# Fitting a minibinder to a hydrophobic helical surface of MobC

The site on MobC, annotated as a molybdopterin-guanine dinucleotide biosynthesis protein from Enterobacterales, posed a problem of fit. Its helices displayed leucine, isoleucine and other nonpolar side chains, bordered by lysines and a few other polar residues. Such a surface offers few hydrogen bonds to orient a partner, which must match its contours while leaving the charges paired or wet. All structures and binding outcomes described here were computed, and none came from an experiment.

Target sequence: MAAKQNKDIVVSFRLMRDEFSPFEQQIKESQLSRSAFFRKLALSKGDSINIEVKDTSKLLYLFNKSSNNINQLALKINSAHKKGIISERKYTLLLNALINIESLMKKAVEDAD

Starting binder, 91 residues: SQEEAEEVLKLLVFVLAALRESGQMSEEEVNQIVNDFAQLFIAIRKASGGGIDIDKLEESLKRLAEEAEDPFVRKIARMFREALRELAREQ

Structure prediction before any mutation:
């Protein structure tokens, strides 16, 4: 395939030397032009760049949603205690459980990232 | 870790059961939280390359659903197990 400038859309960009250096050996070994190499990289489906960004964004979104749920549970526990619906002992147990849930959940997300 | 994820599930089931028993949460509110956490666990497995075993989480919930004395705990454990099974299959 020739790298023709008469294709439908021309894409150009600049890389700093330190951004380019990691690809230098791969481009040489592939025997592709720089344009062809980066075109192939950009058109790859399911490759690490696309998957990594997608997974990180979804994980952060779901973590924030679960953190909000933990806050809502804490509000309900505090309200039940203020109303006298749950005992002081149960109140303490439930709040400690939420603290542990948040700590362990944060750890699990950090380990996955 | 797997142990941390299993502990989170047990604690969450305990909290939700207590709030259901005391009339502080509807079944719909519980189901929403269950699905949100199930999605989180699936996302953690994917991001970690299988670092959390969903089948083991389901087995822990099965034992809780069968062995717990509190009927609210049993019901919520069943809800969680079903949510994990459905979401794990959908990918």
């Amino acid at each position: 395939m020739a790298a023709k400038q008469n294709k439908d859309i021309v894409v150009s960009f600049r890389l700093m030397r330190d951004e380019f250096s990691p690809f230098e050996q791969q481009i040489k070994e592939s025997q592709l032009s720089r344009s062809a190499f980066f075109r192939k990289l950009a058109l790859s489906k399911g490759d690490s760049i696309n998957i990594e960004v997608k997974d990180t964004s979804k994980l952060l979104y779901l973590f924030n949603k679960s953190s909000n749920n933990i806050n809502q549970l804490a509000l309900k526990i505090n309200s039940a205690h203020k109303k006298g619906i749950i005992s002081e002992r149960k109140y303490t147990l439930l709040l400690n459980a939420l603290i542990n849930i948040e700590s362990l959940m944060k750890k699990a997300v950090e380990d996955a990232d | 870790s797997q142990e941390e994820a299993e502990e989170v599930l047990k604690l969450l089931v305990f909290v939700l059961a207590a709030l259901r028993e005391s009339g502080q949460m509807s079944e719909e509110e519980v189901n929403q939280i269950v699905n949100d956490f199930a999605q989180l666990f699936i996302a953690i497995r994917k991001a970690s390359g299988g670092g959390i075993d969903i089948d083991k989480l389901e087995e822990s919930l099965k034992r809780l659903a069968e062995e717990a004395e509190d009927p609210f705990v049993r019901k919520i454990a069943r809800m969680f197990r079903e949510a994990l099974r459905e979401l794990a299959r959908e990918q």

Each trial edited the baseline, the best design up to that point, and was compared with it. Edits were carried forward only when the design ranked better.

## 1. Q32A and I44A

Together, Q32A and I44A in the binder's second helix ranked worse than the baseline. Q32 had only grazed target K65, and its replacement made no steady contact. I44 had rested against target A108 and V109, whereas A44 merely brushed L59 and A112. Lost nonpolar packing at position 44 seemed the likelier cause, although neither edit was tested alone.

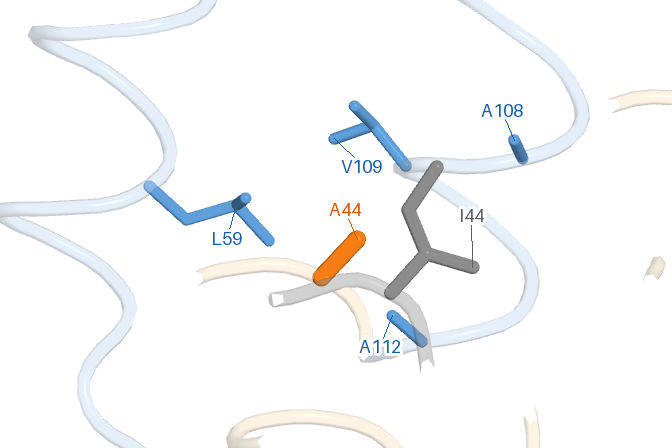
I44A is shown with target L59, A108, V109 and A112, with the old side chain in gray, the new one in orange and target residues in blue. Throughout, dashed lines are the polar contacts of just the one model drawn; the text follows the consensus of the predictions, so the two can differ.

## 2. E4D

E4D, in the first helix, was predicted to be tolerated. The shorter aspartate gave up packing against target K107 but kept the salt bridge to it, the contact with L104 and the proximity to negatively charged D111. Binder L11 also lost target A97. Preserving the charge pair may have been enough.

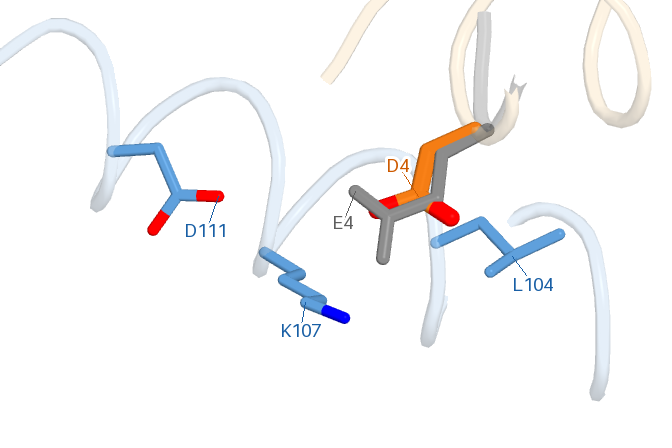
E4D is shown beside target L104, K107 and D111.

## 3. S48A

S48A left the ranking about where it was. Serine and alanine both met target A112 from the second helix, which suggested that the hydroxyl added little. Binder L11 lost its contact with target N100 at no evident cost.

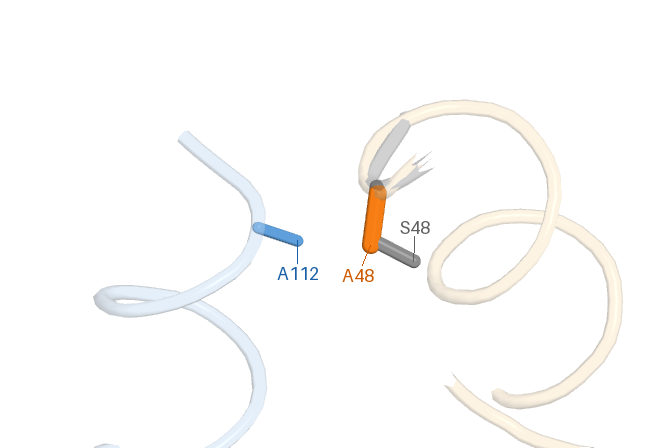
S48A is shown next to target A112.

## 4. L64I

With L64I, the design ranked level with the baseline. This position lay in the binder's third helix, where neither isomer made steady contact with MobC, so the exchange said little about the interface.

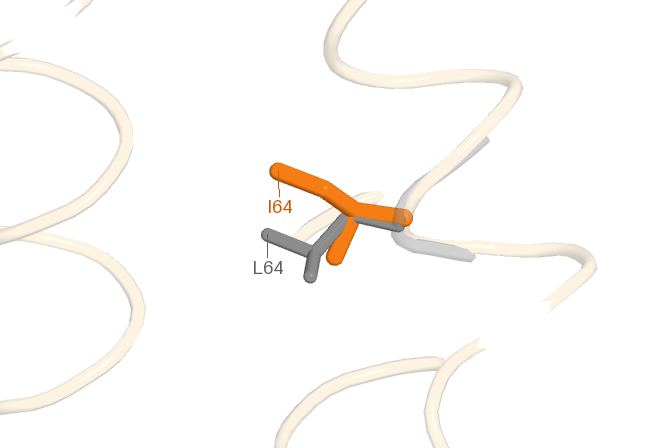
L64I is shown with no target residue near enough to draw.

## 5. A43L and S48N

The pair A43L and S48N was predicted to be severely damaging. In the second helix, A43 had skimmed target L59 and L62, and leucine engaged both along with K58. N48 retained the contact with target A112. Elsewhere, binder V15 gained target L94, but binder L11, L40 and I44 lost target N100, F63 and V109, respectively. The added bulk may have propped the helix away from its other partners, though the blame could not be assigned to either edit.

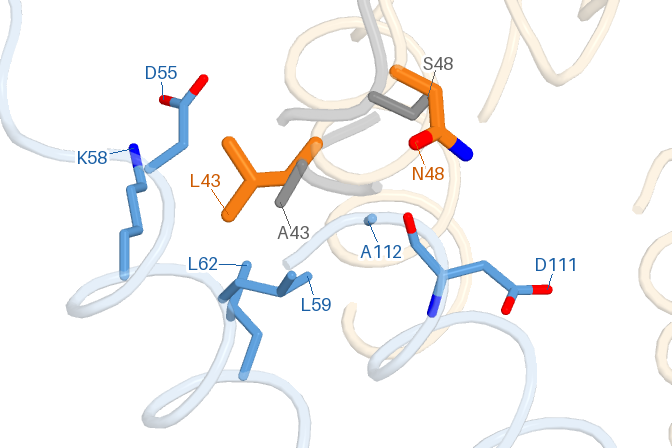
A43L and S48N are shown among target D55, K58, L59, L62, D111 and A112.

## 6. Q39V

Q39V ranked worse. Both side chains lay against target L62, while binder V8 and F41 gained target M105 and binder L11 lost target N100. These contacts did not explain the decline. One possibility was that valine, branched close to the backbone, suited the second helix less well than glutamine.

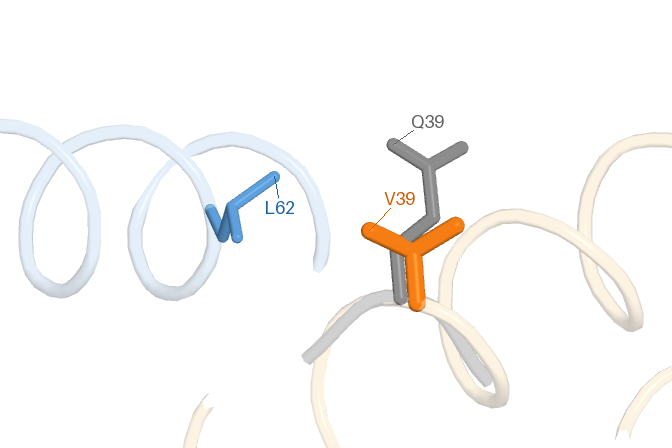
Q39V is shown against target L62.

## 7. A18W

A18W was predicted to be tolerated, without benefit. From the first helix, alanine had reached only target L94, and tryptophan added A80, I86 and K90. Binder V8 gained target M105, while binder L11 and L19 lost target N100 and K76, respectively. There appeared to be room for a large ring here, but covering more surface did not in itself improve the design.

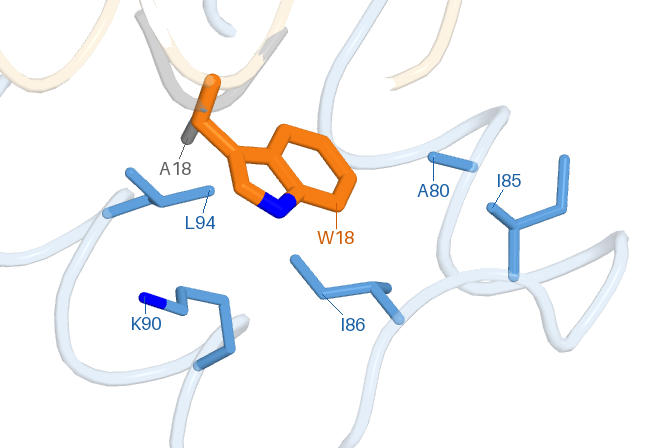
A18W is shown with target A80, I85, I86, K90 and L94.

## 8. L12M

L12M made no appreciable difference to the ranking. Methionine kept this first-helix position against target I101 and extended to L73, but neighboring binder L11 lost target A97 and N100. The gain and the losses may have offset each other.

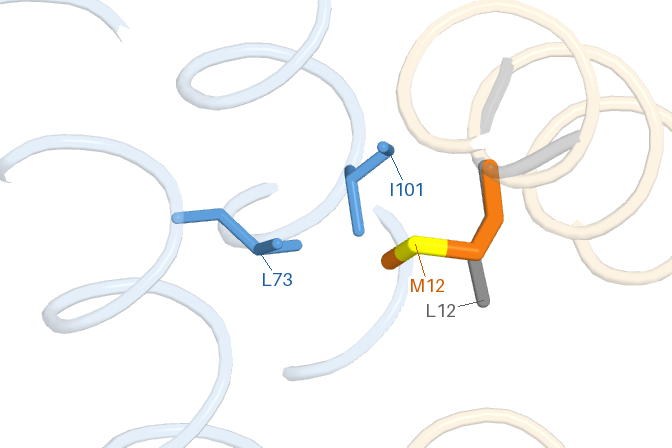
L12M is shown with target L73 and I101.

## 9. F37M and L40F

F37M with L40F was predicted to be advantageous, and both edits entered the baseline. F37 had contacted target S66, I70 and M105, of which methionine kept only M105. One turn along the second helix, F40 preserved leucine's contacts with target L62, F63 and M105 and added L59 and V109.

Binder V15 also gained target L94, binder I44 gained target L59, and binder D36 formed a backbone hydrogen bond with target S66, although binder L11 lost target N100. In effect, the aromatic ring had moved to a cluster of nonpolar target side chains, where it probably fitted better. The smaller residue at 37 may also have helped the helix settle, so the credit belonged to the pair.

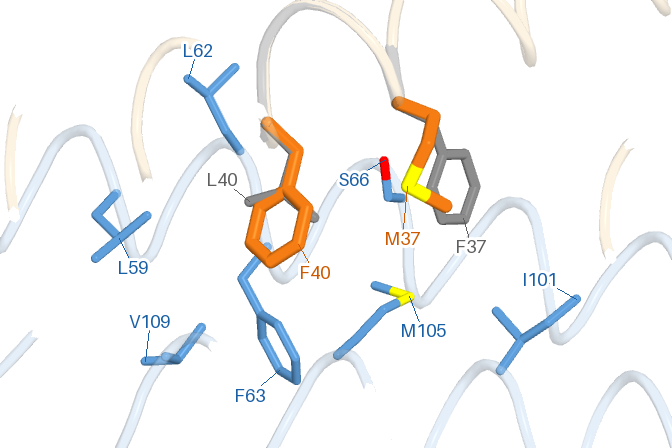
L40F and F37M are shown among target L59, L62, F63, S66, I101, M105 and V109.

## 10. A18I

A18I ranked about the same as the new baseline. Isoleucine contacted target L94, just as alanine had. Taken with the earlier tryptophan, this suggested that position 18 was fairly indifferent to the size of a nonpolar side chain.

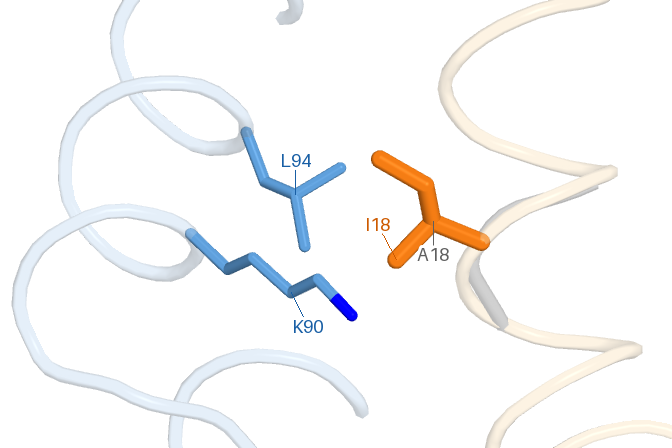
A18I is shown near target K90 and L94.

## 11. F14R

F14R was predicted to be tolerated. The phenylalanine had leaned on target L94 from the first helix, whereas arginine found no steady partner, and binder L11 lost target A97. The ring's contact was apparently dispensable, and the new charge could presumably remain in water.

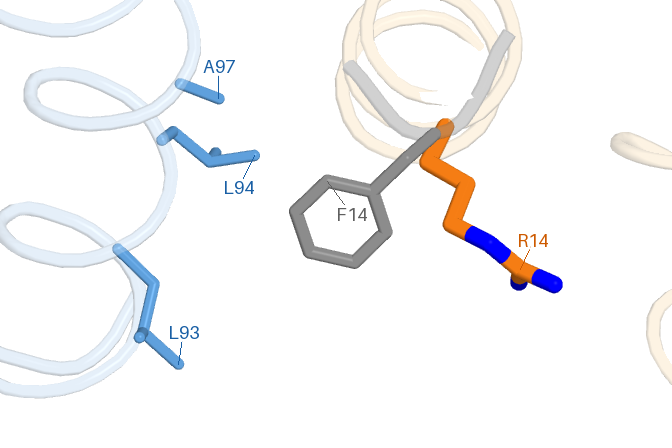
F14R is shown alongside target L93, L94 and A97.

## 12. I33S and A43F

Combining I33S and A43F made the design rank far worse. In the second helix, I33 had covered target N69 and L73, but serine kept only a glancing contact with N69. Phenylalanine at 43 reached target K58 and L62 in addition to alanine's partner, L59. Binder V15 and Q39 lost target L94 and L62, respectively, and the backbone hydrogen bond between binder D36 and target S66 disappeared.

Either a gap at 33 or crowding at 43 could have been responsible. Both designs with a larger residue at 43 had fallen steeply, which made bulk there suspect, but each carried another edit.

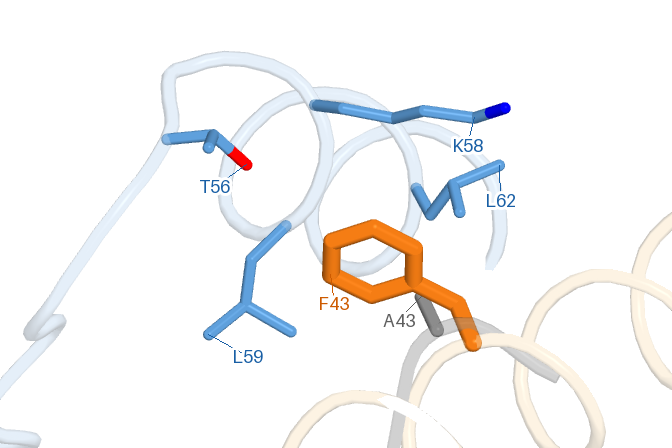
A43F is shown with target T56, K58, L59 and L62.

## 13. E4D and D36P

E4D and D36P together left the ranking essentially unchanged. D4 kept target L104 and the salt bridge to K107, lost the packing against that lysine, and was no longer close to D111. P36 still touched target K65 but gave up aspartate's salt bridge to it and the hydrogen bonds with S66 and N69. Binder Q32 gained a backbone hydrogen bond with target N69.

Proline usually strains a helix, so this tolerance was surprising. The polar contacts at 36 may have mattered little, or the other changes may have compensated.

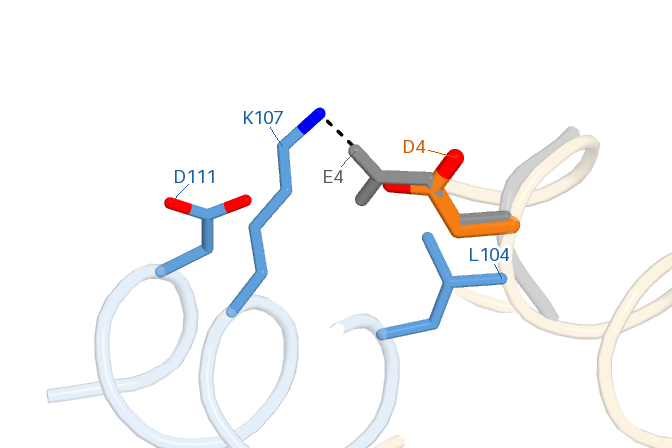
E4D is shown with target L104, K107 and D111.

## 14. M37L and A47G

M37L with A47G was predicted to be strongly damaging. The direct changes were small: leucine kept methionine's contact with target M105, and glycine retained alanine's faint contact with target A112 but not with L59. However, binder I44 lost target L59 and V109, and binder D36 lost its backbone hydrogen bond with target S66. Glycine may have loosened the second helix, or branched leucine may have shifted it; the trial did not separate the two.

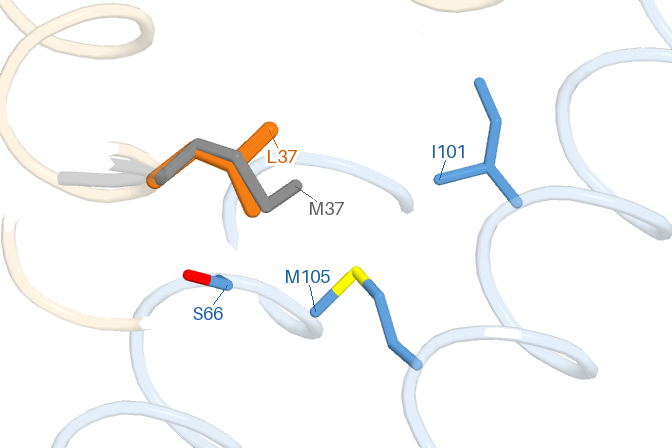
M37L is shown near target S66, I101 and M105.

## 15. V8I

V8I ranked better and was carried into the baseline. In the preceding baseline, V8 had contacted only target L104, and isoleucine reached M105 as well. Farther along the first helix, binder L11 regained target N100 and binder F14 gained target A97. The extra carbon plausibly filled a small space beside target M105, which binder F40 also contacted from the second helix.

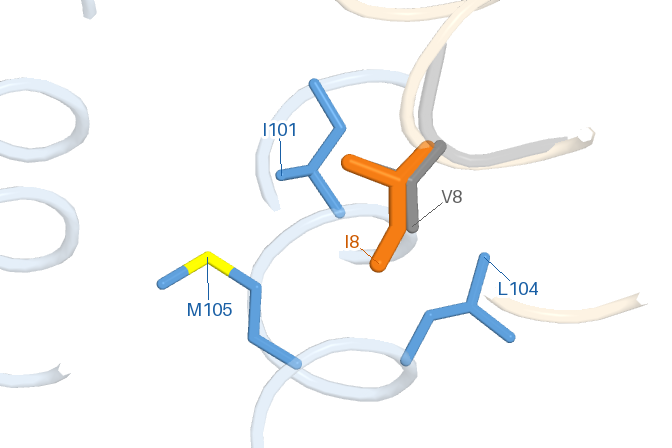
V8I is shown against target I101, L104 and M105.

## 16. M25L and I44L

M25L and I44L were predicted to be tolerated as a pair, with no gain, and were not kept. In the loop between the first two helices, L25 preserved methionine's contacts with target L73 and K76. L44 likewise preserved those with target L59, A108 and V109. Nonpolar side chains of similar size appeared to serve equally well.

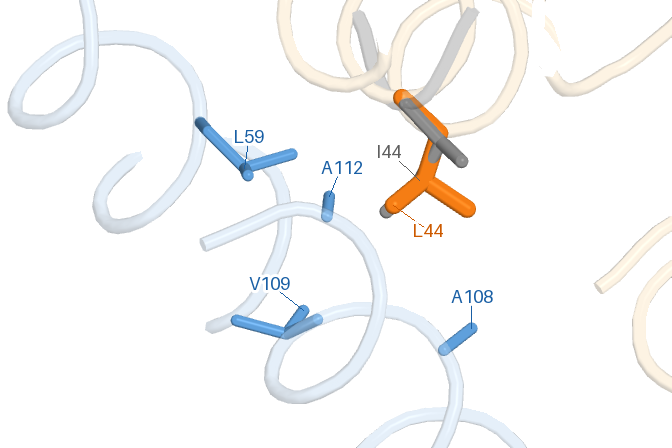
I44L is shown with target L59, A108, V109 and A112.

## The final design and what the target wants

The best design overall came from trial 15 and carried V8I, F37M and L40F. It ranked better than the start, and its interface was predicted with confidence.

Final sequence: SQEEAEEILKLLVFVLAALRESGQMSEEEVNQIVNDMAQFFIAIRKASGGGIDIDKLEESLKRLAEEAEDPFVRKIARMFREALRELAREQ

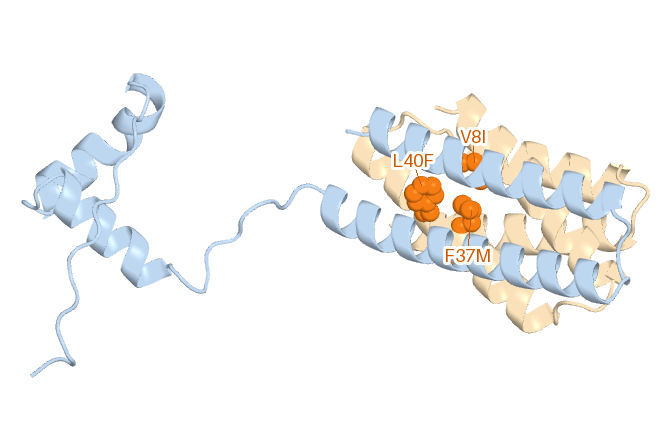
The final complex is shown with the target in pale blue, the binder in pale orange and the side chains changed by V8I, F37M and L40F as orange spheres.

The predictions favored a closely fitted nonpolar face built from two binder helices. On the second helix, they preferred phenylalanine at 40, against target L59, L62, F63, M105 and V109, paired with methionine at 37, although that methionine made no steady contact in the final model. Position 44 appeared to suit a full-sized aliphatic residue, either isoleucine or leucine. On the first helix, isoleucine at 8, against target L104 and M105, was the only improvement traced to a single edit.

Binder L11, L12, V15, L16, L19, M25 and I33 completed the nonpolar face. Around it, binder E29 and D36 paired with target K76 and K65, and binder E4 lay against target K107. Most of these positions were never varied alone, so their individual importance remained uncertain. Binder positions 14 and 18 accepted quite different side chains without gain.

The predictions disfavored valine at 39, along with the combinations that enlarged 43, trimmed 33 or 44, or joined leucine at 37 to glycine at 47. As far as paired edits could show, they favored keeping alanine at 43 and 47 and adding nonpolar volume near target M105, where it left the surrounding packing largely intact.